# Fitting a Minibinder to a General Stress Protein

Let's begin with the surface our binder covers: a helix near the target's N-terminus, a neighbouring hydrophobic patch of strands and loop, and an acidic rim. The target is the general stress protein FMN-binding split barrel domain-containing protein from Phenylobacterium sp.

Target sequence: MTKASNNGEAVQKLLWGAIAERGAGMLSLTKSGLHAQPMLAIAERRCNRLWFVARRDSELAREIGDGGCCAFVYQDGDLMASISGALHLAEDRHRLARYWSAKVAAWAPEGPKDPRLTLLRMDCVDAEVWLAGFGLSKFVWEIAGPGGRPQPLLDLADRAHATLH

Our starting minibinder, 84 residues long: SERESQEFRQLAAIAIVEFKRILRRSGFGLSPEVLESIREFLREYRELFGDDFGEFLDVLEEFIRENLDEDQTEVLLEVIEEFR

Backbone model:
């Protein structure tokens, strides 16, 4: 395994672990005029997914449609990330109950049985990860490449401006 | 090379962020459980750093001396010495 591959695995583990521990961030739809919304991410690392509890009658939920390109912006101390993917409504009361916790309750006081609540599923595609305080290191991670496997992180100098869509 | 030096700095930055999260989780105490978590951290990064692990330990030692109090520093440097 190359050092570039080691760094990619390490930053992925760090990012998923950080989100699982402290999942608050800002979620937006890329082609919407709606400002990014504060959301608590629930991490499902095995499937490269983030889940959010939201009101089905919220403007964000209504604007998703058949699915929408989205970004989840995250910061925890020196760790900063922008994760891109696709956002879907996911009616799954069993999963909502299973994911319910004290942390989720603080963000959704309606309770786990309120029919106004639903899950949003983010299928993550790629991420840029920044580590501040050590010369601001940037990592680019392609999550859902061909075959659905993570790609090695690339040096910023080698990839500047290469992946903007 | 510059590329290898950059890769080392990147992995060191990742490791230091994780080290800080371990300390934050513990609420600033260095109980035997916390020290074992730090040993597990060091074993993981020993594999990731390979031949560069000694250089990483120097970086981590400098971070500890600059950011932690004298009692914490003494305890943690003894743990680091176990890995040299």
């Amino acid at each position: 395994m190359t050092k570039a591959s080691n760094n990619g695995e390490a930053v992925q583990k760090l990012l998923w672990g950080a989100i699982a521990e402290r999942g608050a961030g800002m979620l937006s739809l890329t082609k919407s005029g709606l400002h990014a919304q504060p959301m608590l991410a629930i991490a499902e690392r095995r499937c490269n997914r983030l889940w959010f509890v939201a009101r089905r009658d919220s403007e964000l939920a209504r604007e998703i449609g058949d699915g929408g390109c989205c970004a989840f912006v995250y910061q925890d101390g020196d760790l900063m990330a922008s994760i891109s993917g696709a956002l879907h409504l996911a009616e799954d009361r069993h999963r909502l109950a299973r994911y319910w916790s004290a942390k989720v309750a603080a963000w959704a006081p309606e309770g786990p049985k309120d029919p106004r609540l639903t899950l949003l599923r983010m299928d993550c595609v790629d991420a840029e990860v920044w580590l501040a305080g050590f010369g601001l290191s940037k990592f680019v991670w392609e999550i859902a490449g061909p075959g659905g496997r993570p790609q090695p992180l690339l040096d910023l100098a080698d990839r500047a401006h290469a992946t903007l869509h | 090379s510059e590329r290898e030096s950059q890769e080392f700095r990147q992995l060191a930055a990742i490791a230091i962020v994780e080290f800080k999260r371990i300390l934050r989780r513990s609420g600033f105490g260095l109980s035997p459980e916390v020290l074992e978590s730090i040993r597990e951290f060091l074993r993981e990064y020993r594999e990731l750093f390979g031949d560069d692990f000694g250089e990483f330990l120097d970086v981590l030692e400098e971070f500890i001396r600059e950011n932690l109090d004298e009692d914490q520093t003494e305890v943690l440097l003894e743990v680091i010495e176990e890995f040299r």

Every structure and binding effect here is computed, and none is measured. Each trial mutates the best design so far, which we'll call the parent. Mutations are always in the binder, and I'll flag target residues as we go.

## 1. L11->R + E44->K

L11, on the binder's first helix, rests against target N7, while E44, on the second, forms a salt bridge with target K13. If both mutations were made, binding would probably be compromised.

R11 only grazes N7, and K44 finds no lasting partner. Putting a positive charge beside K13 is a plausible cost, but we can't separate the two mutations.

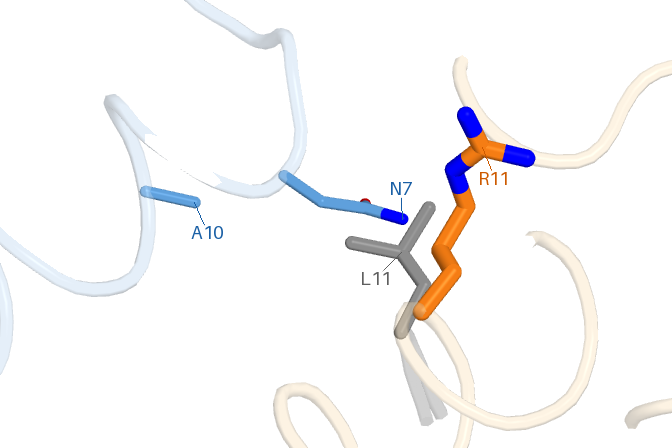
L11->R near target N7 and A10, with the old side chain gray, the new one orange and target residues blue. Dashes in these pictures mark polar contacts in a single prediction; only those that persist from model to model count as bonds in the text.

## 2. R24->V

R24 pairs with target E21 and D76, despite lying against the target's positively charged R22. Computationally, the binder carrying valine compares unfavorably with the parent.

V24 makes no stable contact. The salt bridges apparently outweigh any repulsion from R22.

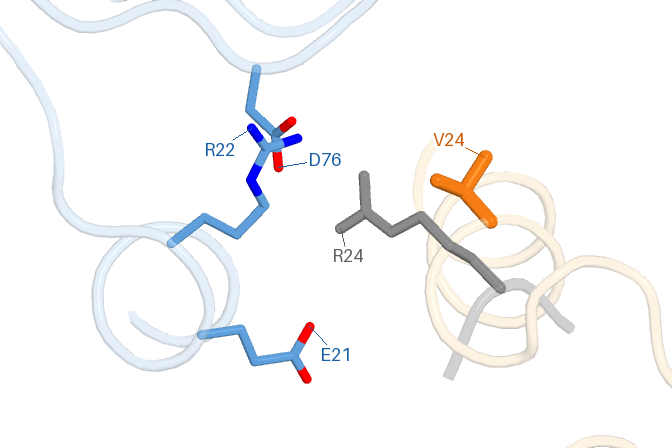
R24->V beside target E21, R22 and D76.

## 3. L11->Y

We return to the leucine resting on target N7. Should tyrosine be adopted, we expect the target to be held more weakly.

Y11 touches target N6 and hydrogen-bonds to N7, but binder E7 loses its backbone hydrogen bond to N7, and binder D52 its salt bridge with target K3. The ring may shift the binder's seating, at a cost that new contacts with target D155 don't repay.

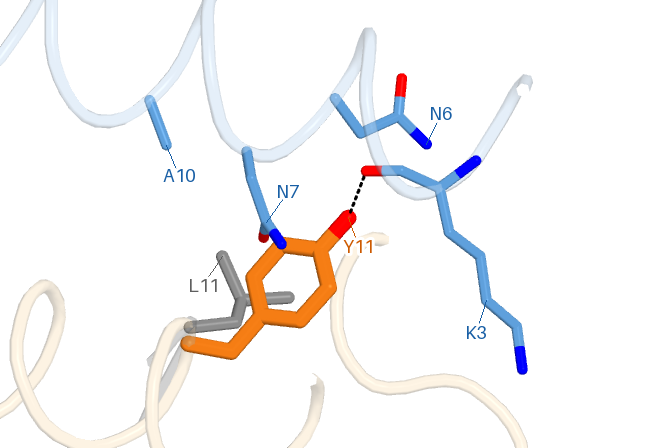
L11->Y among target K3, N6, N7 and A10.

## 4. R21->W + L48->S

R21 hydrogen-bonds to the target's G17 backbone, touches its A18 and pairs with its E21. L48 lies against target N6. In this variant, the predicted bond with the target is far weaker than in the parent.

The binder can't be placed reliably, so we have no new contacts to read. Losing a charged anchor and a packing side chain together may be too much.

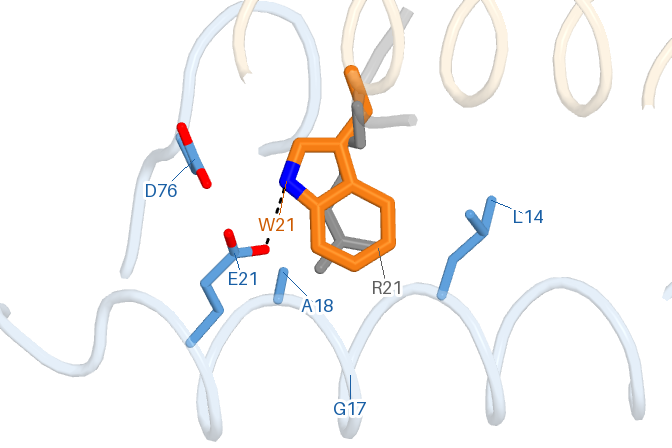
R21->W with target G17, A18 and E21.

## 5. L48->Y

Now take L48 alone, which both touches target N6 and shares a backbone hydrogen bond with it. If it became tyrosine, binding would probably improve.

Y48 keeps those contacts and extends to target E9 and A10. Covering more of that helix likely explains the gain, and this design becomes the parent.

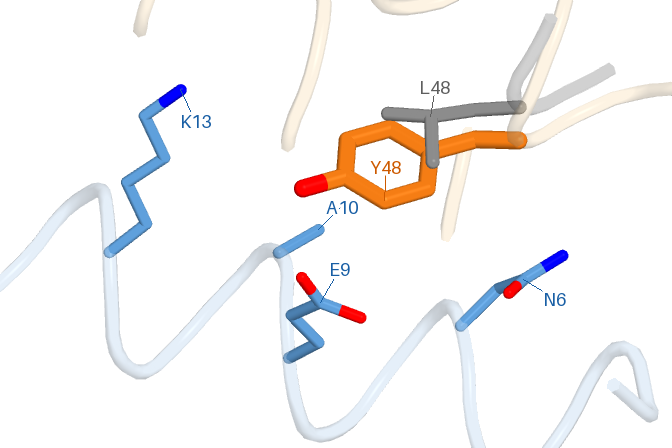
L48->Y alongside target N6, E9, A10 and K13.

## 6. I14->V

I14 nestles among target N7, A10, V11, L14, L131 and F139. Computationally, the valine version binds less favorably than the parent.

V14, one carbon smaller, keeps every neighbour except N7. This pocket between helix and strands seems to need the extra volume.

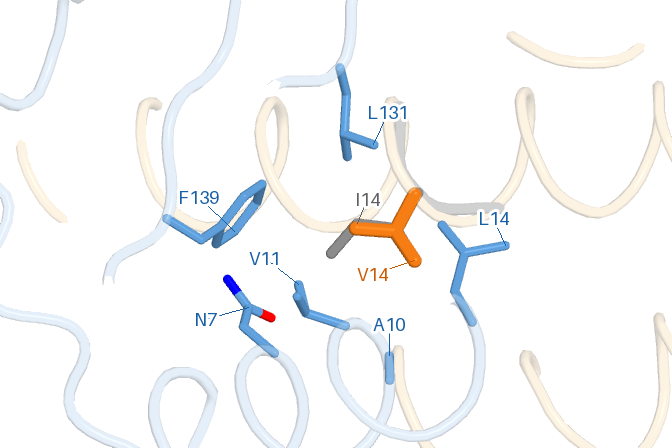
I14->V surrounded by target N7, A10, V11, L14, L131 and F139.

## 7. Y48->K

Our parent's Y48 spans target N6, E9 and A10. Should lysine take its place, the predicted hold on the target will be weaker.

K48 retains the backbone hydrogen bond and the A10 contact, but no longer lies against N6 or E9. It forms no salt bridge with E9 either, so its charge apparently buys little.

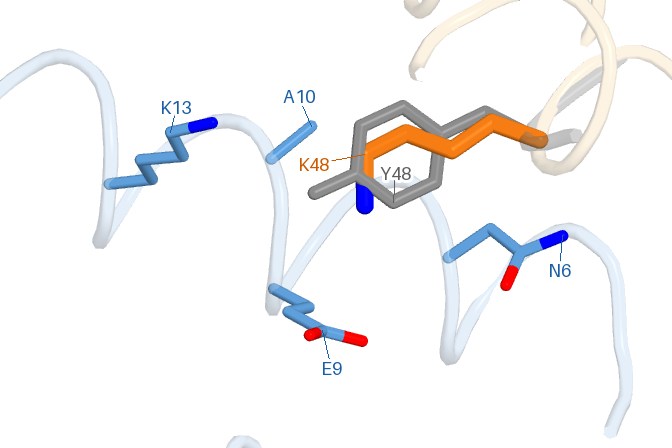
Y48->K facing target N6, E9, A10 and K13.

## 8. E7->L + S31->N

E7 touches target K3 and makes a backbone hydrogen bond to target N7. S31 sits in a loop, with no regular target partner. In this variant, the modelled bond is stronger than in the parent.

L7 keeps the hydrogen bond and settles against target A4, while N31 stays unengaged. Leucine against alanine is an appealing hydrophobic explanation, but neither mutation is tested alone. We carry both forward.

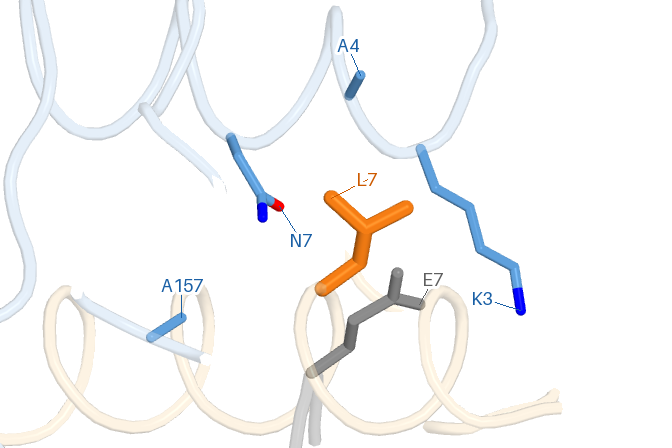
E7->L near target K3, A4 and N7.

## 9. E2->D

E2, at the start of the binder's first helix, has no lasting target contact. If it were shortened to aspartate, binding would probably be untouched.

D2 is equally unattached and keeps the charge, so the target presumably sees little difference. The parent stays.

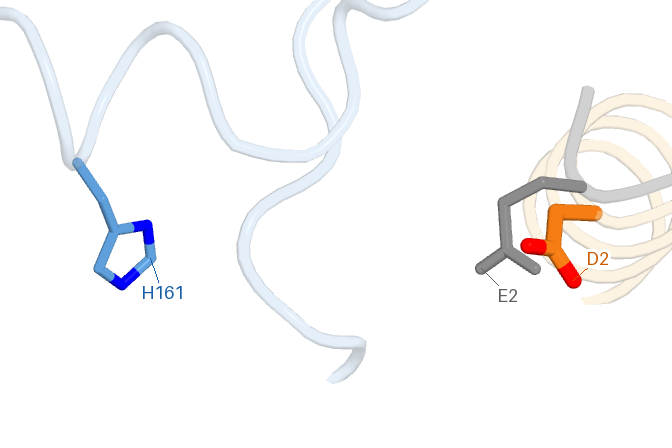
E2->D shown with target H161.

## 10. R3->T

Next door, R3 just brushes target A4. Computationally, the binder carrying threonine binds comparably to the parent.

T3 gives up even that contact, suggesting it contributes little. We keep arginine.

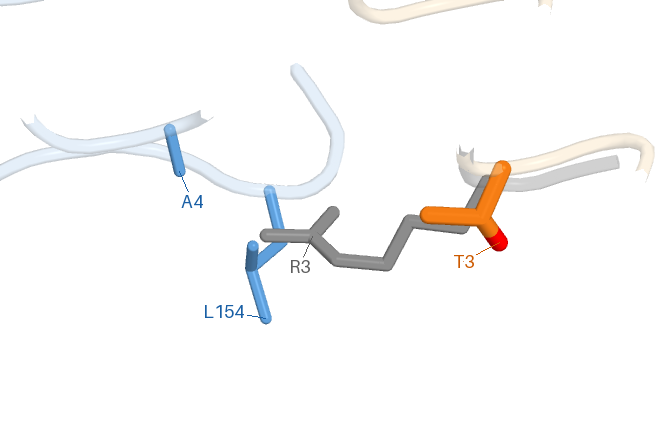
R3->T with target A4 and L154.

## 11. E2->H + E18->I

E2 has no steady partner, whereas E18 leans on target L14. Should both mutations be adopted, we expect a looser hold on the target.

H2 remains free, I18 still meets L14, and binder Y45 picks up target A10. These contacts don't explain the loss.

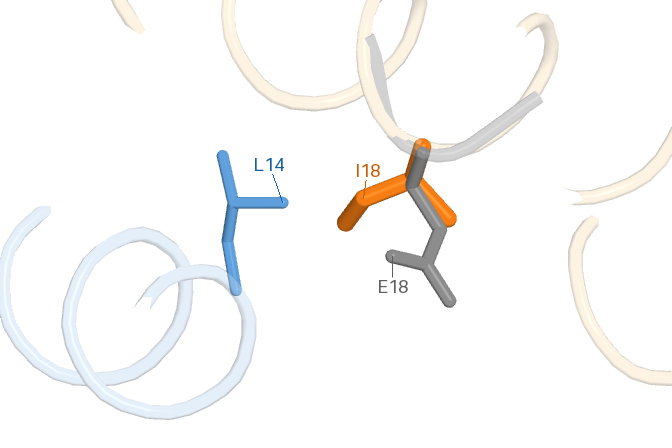
E18->I next to target L14.

## 12. R3->F

Back to R3 and its glancing contact with target A4. In the phenylalanine variant, the predicted bond is about as strong as in the parent.

F3 rests on target H161, but this peripheral contact seems to add little, and the parent is unchanged.

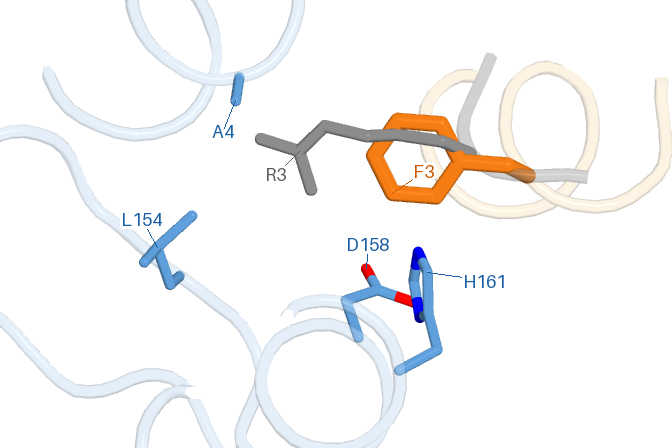
R3->F with target A4, L154, D158 and H161.

## 13. E44->D

E44 lies against target K13 and pairs with its charge. If aspartate were substituted, binding would probably stay much the same.

D44 loses the packing but preserves the salt bridge, and binder Y45 meets target A10. Charge may matter more than length here. We retain E44.

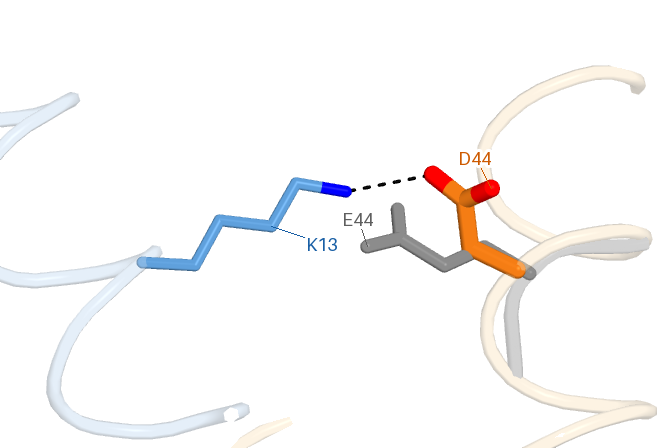
E44->D opposite target K13.

## 14. I16->L + Y48->R

I16 touches target F134, and Y48 covers target N6, E9 and A10. Computationally, the double mutant binds about as well as the parent.

L16 still meets F134. R48 touches N6 and A10, adds hydrogen bonds to N6 and forms a salt bridge with E9, but approaches the target's positive K13. Those effects may cancel, or one mutation may mask the other. Neither is kept.

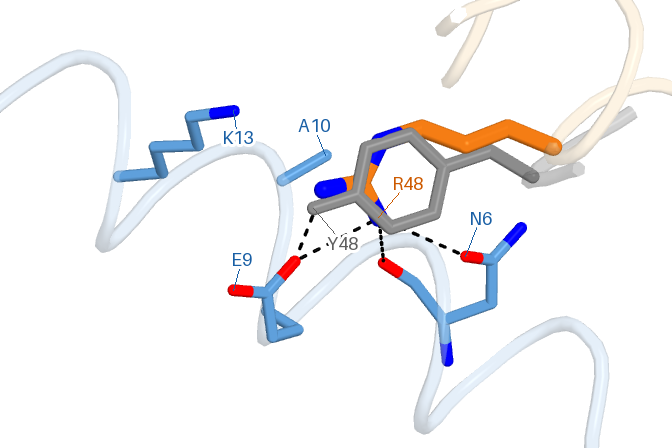
Y48->R beside target N6, E9, A10 and K13.

## 15. Q10->S

In the parent, Q10 rests on target F139. Should serine be adopted, the target is predicted to be held about equally tightly.

S10 still reaches F139, while binder R24 gains a salt bridge with target E21 and binder Y45 touches target A10. A long side chain appears dispensable, though Q10 stays.

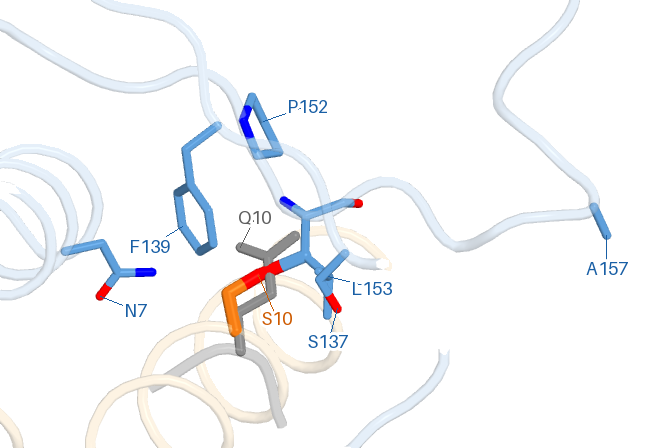
Q10->S near target N7, S137 and F139.

## 16. A13->H

A13 touches only target F134. In the histidine variant, the computed bond is stronger than in the parent.

H13 lies against the target's L131, A132, F134, G135, L136 and S137, hydrogen-bonding to S137 and to the backbones of A132 and F134. Binder V59 also comes against F134. The ring probably helps by filling space along the loop while satisfying its polar groups. This becomes our parent.

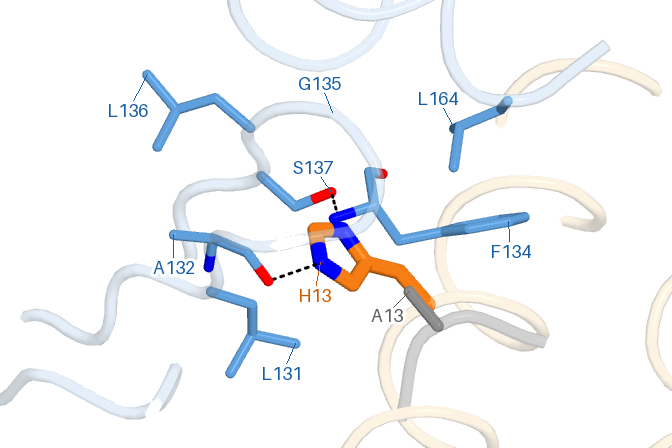
A13->H with target L131, A132, F134, G135, L136 and S137.

## 17. R3->E

R3 still only skims target A4. If glutamate reversed its charge, binding would probably be unaffected.

E3 finds no stable partner, consistent with a position that does little at the interface. The parent stands.

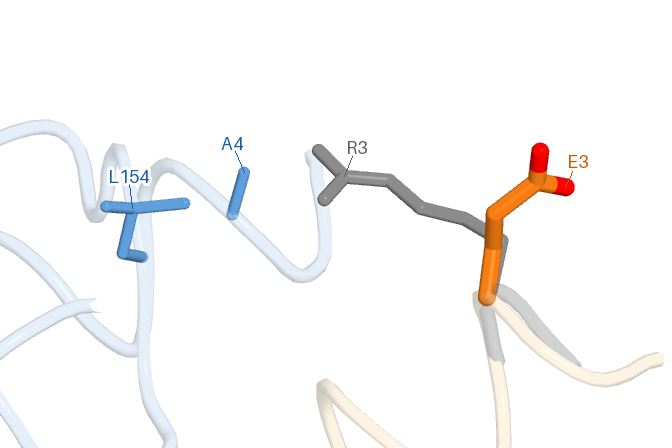
R3->E near target A4 and L154.

## What this target wants

The best design carries E7->L + A13->H + S31->N + L48->Y. Its interface is confidently modelled, and its predicted binding is far better than the starting design's.

Final sequence: SERESQLFRQLAHIAIVEFKRILRRSGFGLNPEVLESIREFLREYREYFGDDFGEFLDVLEEFIRENLDEDQTEVLLEVIEEFR

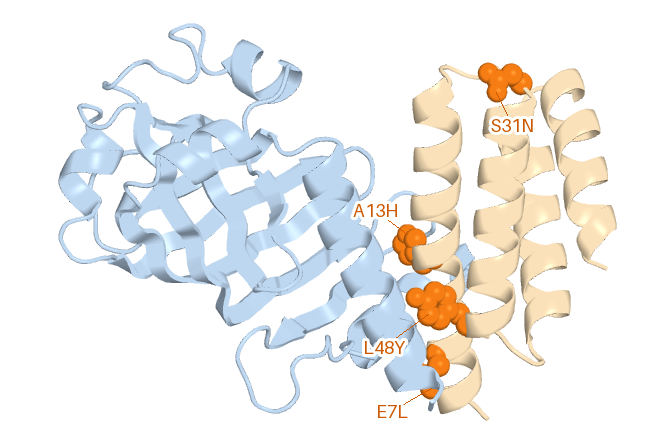
The final complex, with the target pale blue, the binder pale orange and side chains that differ from the start as orange spheres.

So what do the predictions favor? The binder's first helix carries most of the interface. At its centre, they favor isoleucine filling the pocket at position 14, and histidine at 13, hydrogen-bonding to the loop around target F134. Toward the acidic rim, the best design keeps K20, R21, R24 and R25 facing target E21, D76 and D78. Leucine at 7 is supported only in company with N31.

On the second helix, the predictions favor an acid at 44, opposite target K13, and a side chain at 48 that spans target N6, E9 and A10. Tyrosine does this, and arginine may too. Binder position 3 tolerates varied chemistry, and position 10 accepts serine.

They argue against valine at 14 or 24, tyrosine at 11 and lysine at 48. They also disfavor L11->R + E44->K, E2->H + E18->I and especially R21->W + L48->S, though within each pair we can't assign the blame.